# Mutations in a minibinder against the quinol monooxygenase YgiN

The target is the quinol monooxygenase YgiN from Microbacterium.

Target sequence: MIRTILTFDVPLDRIDSILDAYEREDILQRSMDEAGGVAADISVATDGSGRVLVTALWPDEAAYQRWVDNPFRAESNGRLGELMNGVVGVGQTFRVMSGAEG

Starting binder sequence: SRIEEEFAERLEEVRERLEEMVEEGEGSEELEEEYNDLAGEANYYLFTPGGDQSEEHQEFVEANQEAIEVYEEYEEANNQ

In silico complex, binder last:
């Protein structure tokens, strides 16, 4: 199983708009449906920094590659693109070695 | 990915045209619309779930940042 993470920093007053764009465009669910992903979430740091974390779980690297190559990622003309002007994101990919469920 | 390579090429081409407008002191509503549409598409790709660290991704990110910088110069020249 592969975990991907994306982090970026935004002004605090832009966070609600970004979360709304994610919800209105169904971005998390769309990414899972299009590529056969397992789960995804978007989180905001609790320290007031404006850091946002987007994570996803993919069954294998091939599933993540289908999302990397997915034309739906390039077809959007929604509000999210406008909201992210000037924002720098950092991505990382991890292999999941063990886990637990609550 | 091939999508990211295509984004990088499109962003570089638009950046070059924006640079020419900055140098000449001219503006173009058509070029502004073209850049803003492309930037929105690029940002949508960049800020949906992902964790890319490939060379193609890095080139795309760099091309996007460079185009942003030049567009800011363009706006300053034409919105004063």
């Amino acid at each position: 199983m592969i975990r991907t993470i994306l982090t970026f920093d935004v002004p605090l007053d832009r966070i609600d708009s970004i979360l709304d764009a994610y919800e209105r465009e169904d971005i998390l669910q769309r990414s899972m449906d299009e590529a056969g992903g397992v789960a995804a979430d978007i989180s905001v740091a609790t320290d007031g920094s404006g850091r946002v974390l987007v994570t996803a779980l993919w069954p294998d690297e091939a599933a993540y590659q289908r999302w990397v190559d997915n034309p739906f990622r390039a077809e959007s003309n929604g509000r999210l693109g406008e909201l992210m002007n000037g924002v720098v994101g950092v991505g990382q990919t991890f292999r999941v070695m063990s886990g637990a469920e609550g | 990915s091939r999508i990211e390579e295509e984004f990088a090429e499109r962003l570089e081409e638009v950046r070059e045209r924006l640079e020419e407008m900055v140098e000449e002191g001219e503006g173009s509503e058509e070029l502004e619309e073209e850049y803003n549409d492309l930037a929105g598409e690029a940002n949508y790709y960049l800020f949906t779930p992902g964790g890319d660290q490939s060379e193609e991704h890095q080139e795309f990110v760099e091309a996007n940042q460079e185009a942003i910088e030049v567009y800011e110069e363009y706006e300053e020249a034409n919105n004063q």

All structures and effects on binding described here are computed predictions, not measurements.

## 1. G40->Y

The G40->Y mutant is predicted to bind worse than the starting design, which remains the reference. Binder G40, in helix 2, only grazes target G81. The mutant cannot be placed reliably on the target, possibly because this spot has no room for a ring.

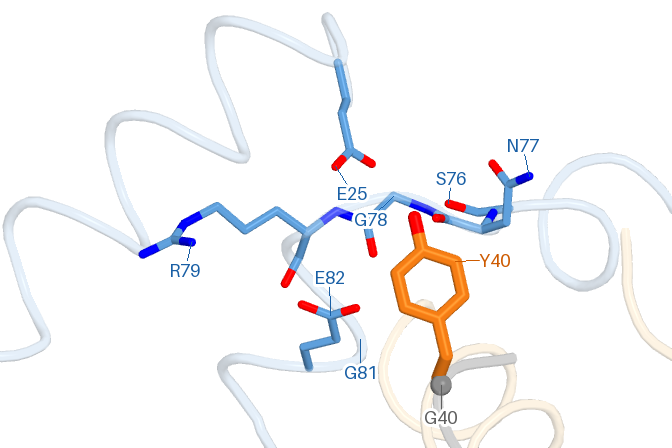
G40->Y laid onto the reference pose near target S76, N77 and G81, with the old side chain gray, the new one orange and target residues blue. Throughout, dashed lines are the polar contacts of just the one model drawn; the text follows the consensus of the predictions, so the two can differ.

## 2. T48->S

Predicted binding is improved by T48->S, and this mutant becomes the reference. In the loop after helix 2, binder T48 packs against target I27 and hydrogen-bonds to R73, whereas serine rests against target W67 and R73. Binder D52 gains a salt bridge to target R73, although packing on target Y64, L80 and V88 is lost. Removing the methyl group may let the loop settle more favorably.

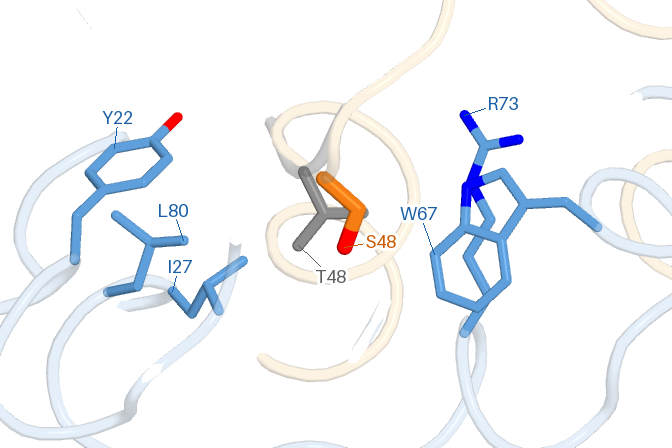
T48->S with target I27, W67 and R73.

## 3. Y44->F

With Y44->F, predicted binding is essentially unchanged, so the reference stays. Both rings at this helix 2 position lie against target I27, R73 and S76, and phenylalanine trades target E75 for F72. In the binder loop, Q53 gains a hydrogen bond to the target backbone and G51 loses one. The hydroxyl appears dispensable.

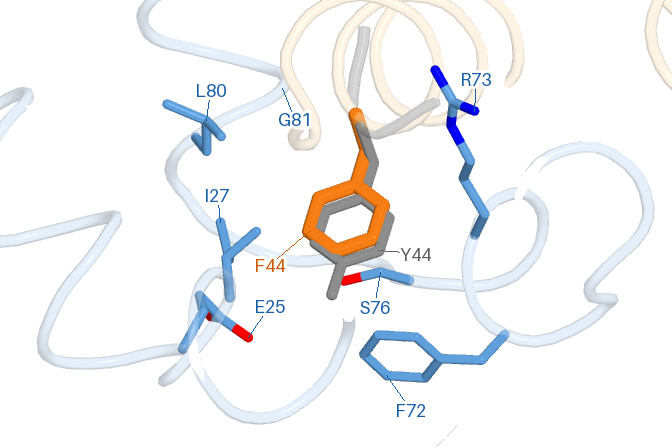
Y44->F with target I27, F72, R73 and S76.

## 4. F47->I + S48->T

The F47->I + S48->T mutant is predicted to bind much worse, and its position on the target is uncertain. In the reference, binder F47 on helix 2 sits among target F8, M84, V87 and G89, with its backbone hydrogen-bonded to Y22. Branched isoleucine may fill this hydrophobic pocket poorly, while the second mutation undoes the favorable serine. Neither is kept.

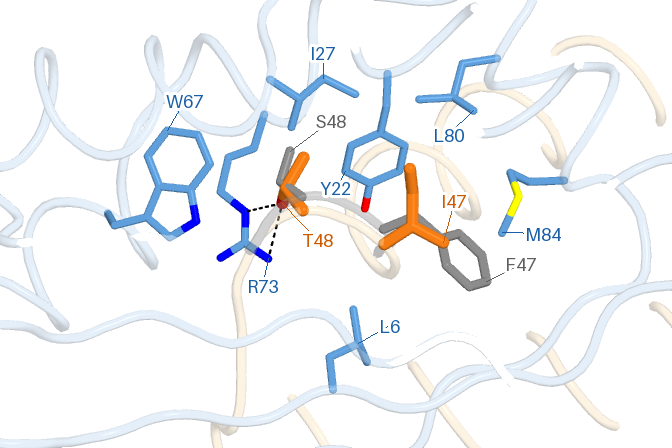
F47->I + S48->T with target Y22, W67, R73 and M84.

## 5. I3->K + F47->T

Predicted affinity decreases sharply with I3->K + F47->T, and both are discarded. Binder I3, in helix 1, normally packs against target D69. Lysine could in principle pair with that acid, but the mutant yields no trustworthy complex. A small, polar threonine probably leaves the pocket around binder position 47 underfilled, though the two effects cannot be separated.

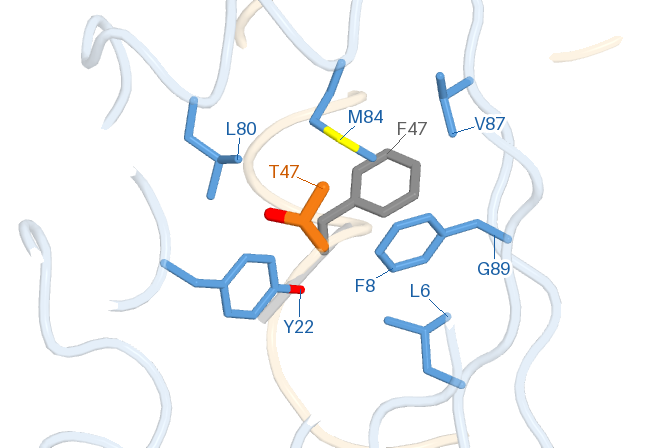
F47->T with target F8, Y22, M84 and V87.

## 6. F47->Y

For F47->Y, predicted binding is reduced, and phenylalanine stays. Tyrosine preserves the packing on target F8, M84 and V87 and the backbone bond to Y22. It exchanges packing on target G89 for hydrogen bonds to the backbone of V87 and G89. These may not repay the cost of fitting a hydroxyl into a largely nonpolar site.

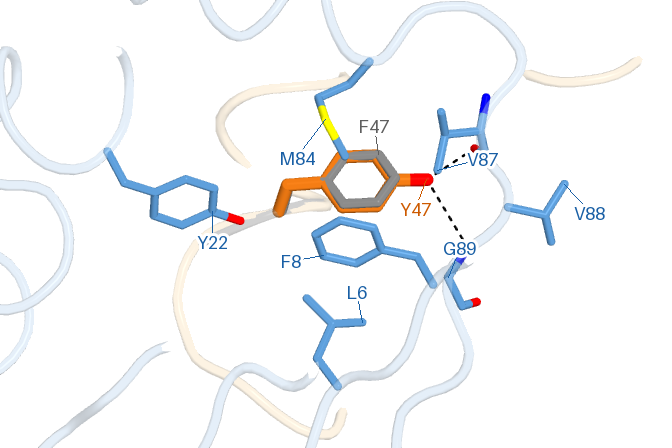
F47->Y with target F8, M84, V87 and G89.

## 7. Y44->W + F47->W

Together, Y44->W + F47->W give a large decrease in predicted affinity and are not retained. The original rings lie against target I27 and R73 at binder position 44, and target F8 and M84 at position 47. With tryptophans, no dependable binding mode emerges. Either or both may be too bulky.

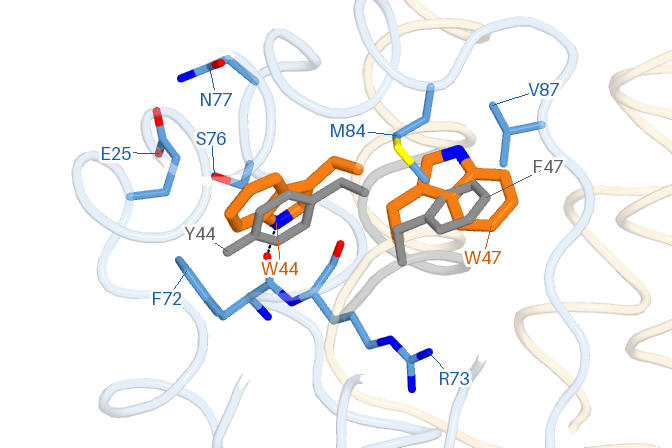
Y44->W + F47->W with target R73, S76, M84 and V87.

## 8. F47->L

The F47->L mutant is predicted to bind far worse, leaving the reference in place. Leucine is hydrophobic, yet it gives no credible complex where phenylalanine packed on target F8, M84, V87 and G89. This single mutation suggests that the pocket needs the size and flat shape of a phenyl ring.

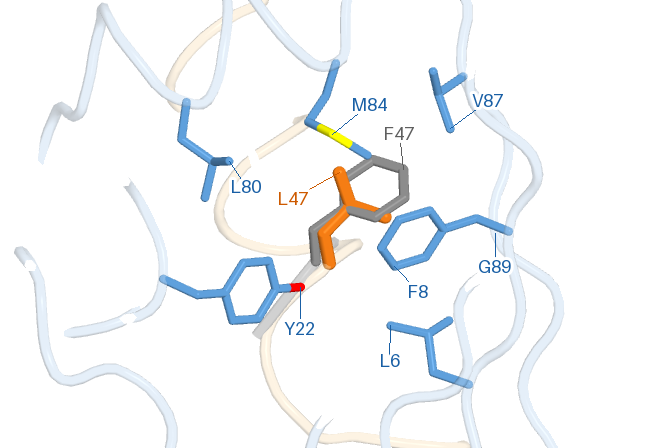
F47->L with target F8, M84, V87 and G89.

## 9. E4->Q + Y44->F

Predicted affinity increases with E4->Q + Y44->F, and both enter the reference. Binder residue 4, in helix 1, only brushes target V68 before and after. Binder F44 keeps target I27, R73 and S76 and exchanges E75 for N77. Since Y44->F alone was neutral, the gain seems to require E4->Q, by itself or in combination. The contacts do not explain it, although removing a negative charge in the vicinity of target D69 may help.

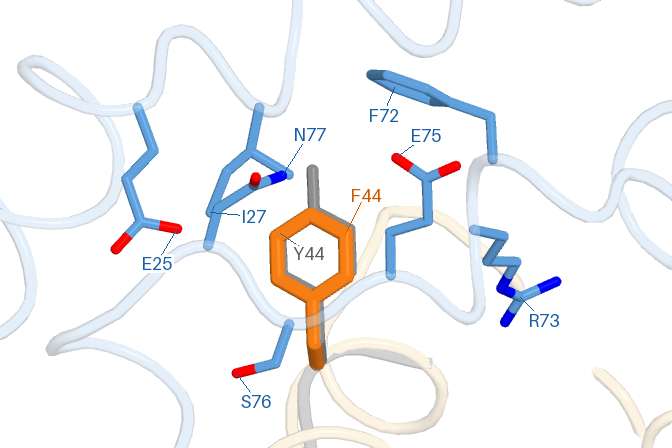
Y44->F with target I27, R73, S76 and N77.

## 10. I68->V

The I68->V mutant is predicted to bind better and becomes the reference. In binder helix 3, isoleucine makes only glancing contact with target N85 and G86, whereas valine packs against G86. Binder I3 also gains target A74, and binder D37 and E41 reach target N77 through a backbone hydrogen bond and packing, respectively. The shorter side chain may allow closer seating across the interface.

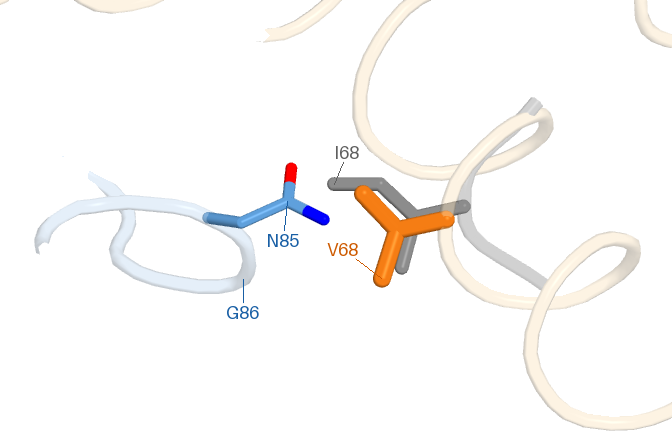
Binder I68->V with target N85 and G86.

## 11. D37->I + Y45->R

Predicted binding is greatly reduced by D37->I + Y45->R, and neither helix 2 mutation is kept. Binder D37 bonds to target N77 through its backbone, which isoleucine could also do. Binder Y45 packs on target R73 and A74 and hydrogen-bonds to the backbone of target V68. Arginine would replace that ring with a positive charge beside target R73, but the mutant's placement is unreliable and neither mutation is tested alone.

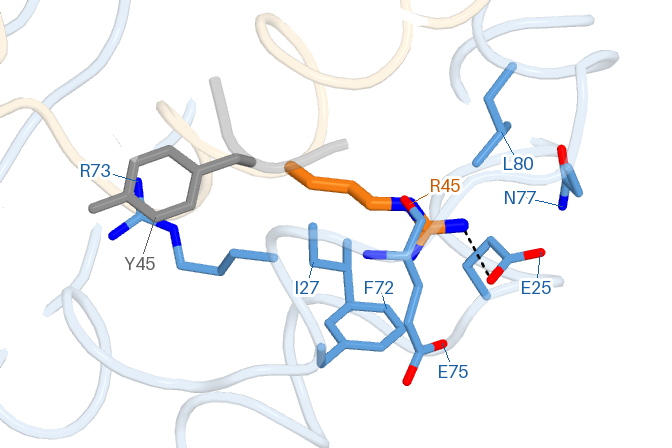
Y45->R with target I27, F72, R73 and E75.

## 12. F47->D

With F47->D, predicted affinity decreases steeply, so the reference stands. Phenylalanine here packs against target F8, M84 and V87 through G89, whereas aspartate gives no convincing complex. A short, charged side chain would both vacate the pocket and be costly to bury.

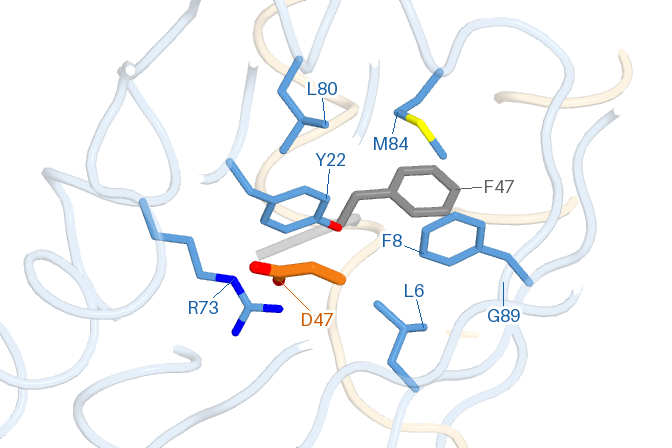
F47->D laid onto the reference pose, with target F8, Y22 and M84.

## 13. Y35->F

The Y35->F mutant is predicted to bind worse and is set aside. Binder Y35, in helix 2, hydrogen-bonds to target N85, while phenylalanine holds no persistent contact. Binder F44 and V68 also lose their packing on target N77 and G86, respectively. Unlike the hydroxyl at binder position 44, this one appears to help hold the interface together.

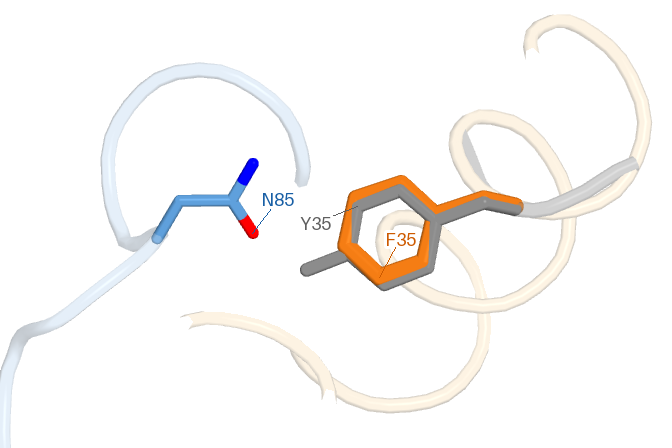
Y35->F with target N85.

## 14. P49->T

A large reduction in predicted binding follows P49->T, and proline is retained. In the binder loop, P49 packs against target L28, S31 and V54. Threonine keeps S31 and the backbone bond to target W67, but swaps L28 and V54 for W58. Contacts with target A74, N77 and V88 disappear elsewhere. Proline probably supplies both nonpolar surface and a fixed loop shape.

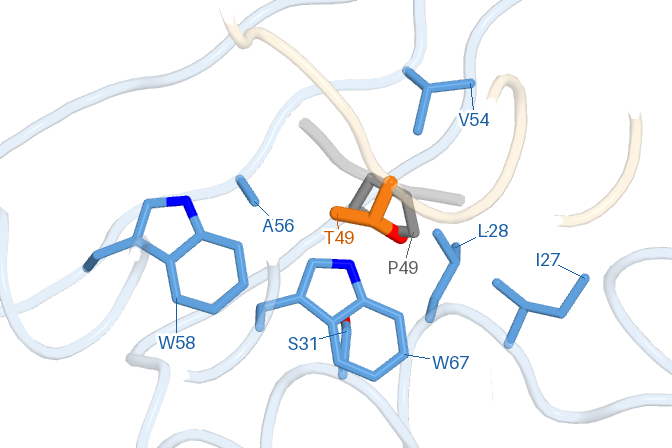
P49->T with target L28, S31, V54, W58 and W67.

## 15. I3->N + V68->P

The I3->N + V68->P mutant is predicted to bind much worse, cannot be positioned with confidence, and is dropped. In the reference, binder I3 packs on target D69 and A74, and binder V68 on target G86. Asparagine offers less nonpolar surface and proline may distort helix 3, so either could be responsible.

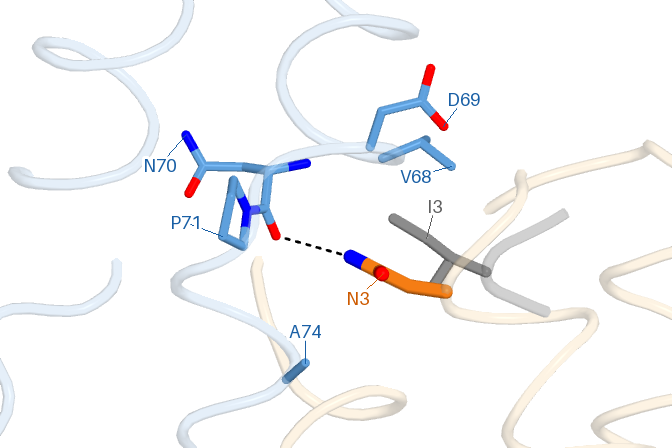
I3->N with target D69, N70 and A74.

## 16. I3->T

Predicted affinity decreases strongly with I3->T, so isoleucine stays. Threonine only skims target D69 and A74, which isoleucine packs against. Binder D37 loses its bond to target N77, binder E41 shifts from N77 to S76, and binder Y45 loses target A74. The larger hydrophobic side chain seems to brace this edge of the interface.

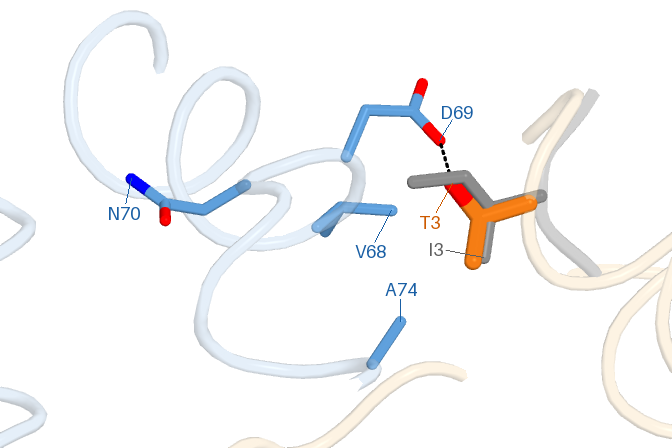
I3->T with target D69 and A74.

## 17. F7->V

For F7->V, predicted binding is greatly reduced, and the reference is kept. Binder F7, in helix 1, packs against target A74, but the valine mutant has no well-defined placement. Valine may be too short to reach, or may pack the binder's own helices less well.

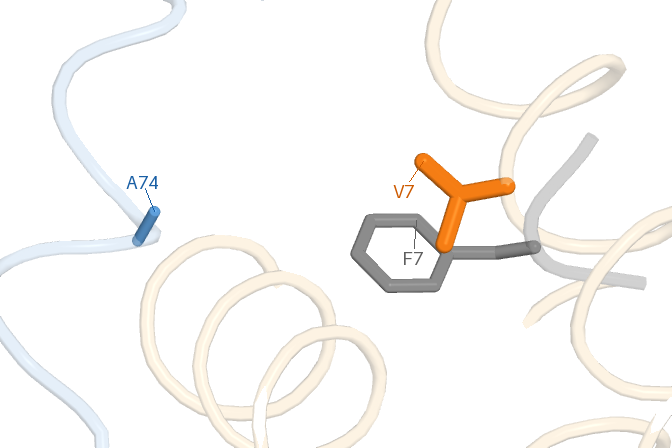
F7->V with target A74.

## Final design and the target's preferences

The best design is mutant 10, which carries T48->S, E4->Q, Y44->F and I68->V. It is predicted to bind far better than the starting design, and its interface is modelled with confidence.

Final binder sequence: SRIQEEFAERLEEVRERLEEMVEEGEGSEELEEEYNDLAGEANFYLFSPGGDQSEEHQEFVEANQEAVEVYEEYEEANNQ

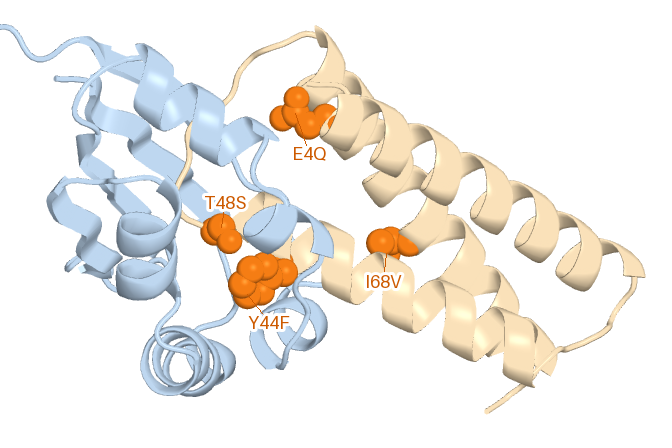
The whole final complex, with the target pale blue, the binder pale orange and the side chains that differ from the start as orange spheres.

The predictions favor phenylalanine at binder position 47, in the pocket around target F8, M84 and V87, over every substitute tried. They also favor proline at binder 49 against target L28 and V54, and sizable hydrophobic side chains at binder 3 and 7 over target A74. Binder 35 does better with a hydroxyl that reaches target N85. Binder 44 accepts phenylalanine or tyrosine against target I27 and R73, and glutamine at binder 4 is favored alongside the phenylalanine. Binder Y45 and N43 contact target R73 and N85, respectively, though neither is tested alone.

Smaller side chains are preferred at binder 48 (serine) and 68 (valine), and glycine is preferred to tyrosine at 40. The changes to avoid, according to the predictions, are replacing binder F47 or P49, shrinking I3 or F7, removing the Y35 hydroxyl and adding bulk at G40.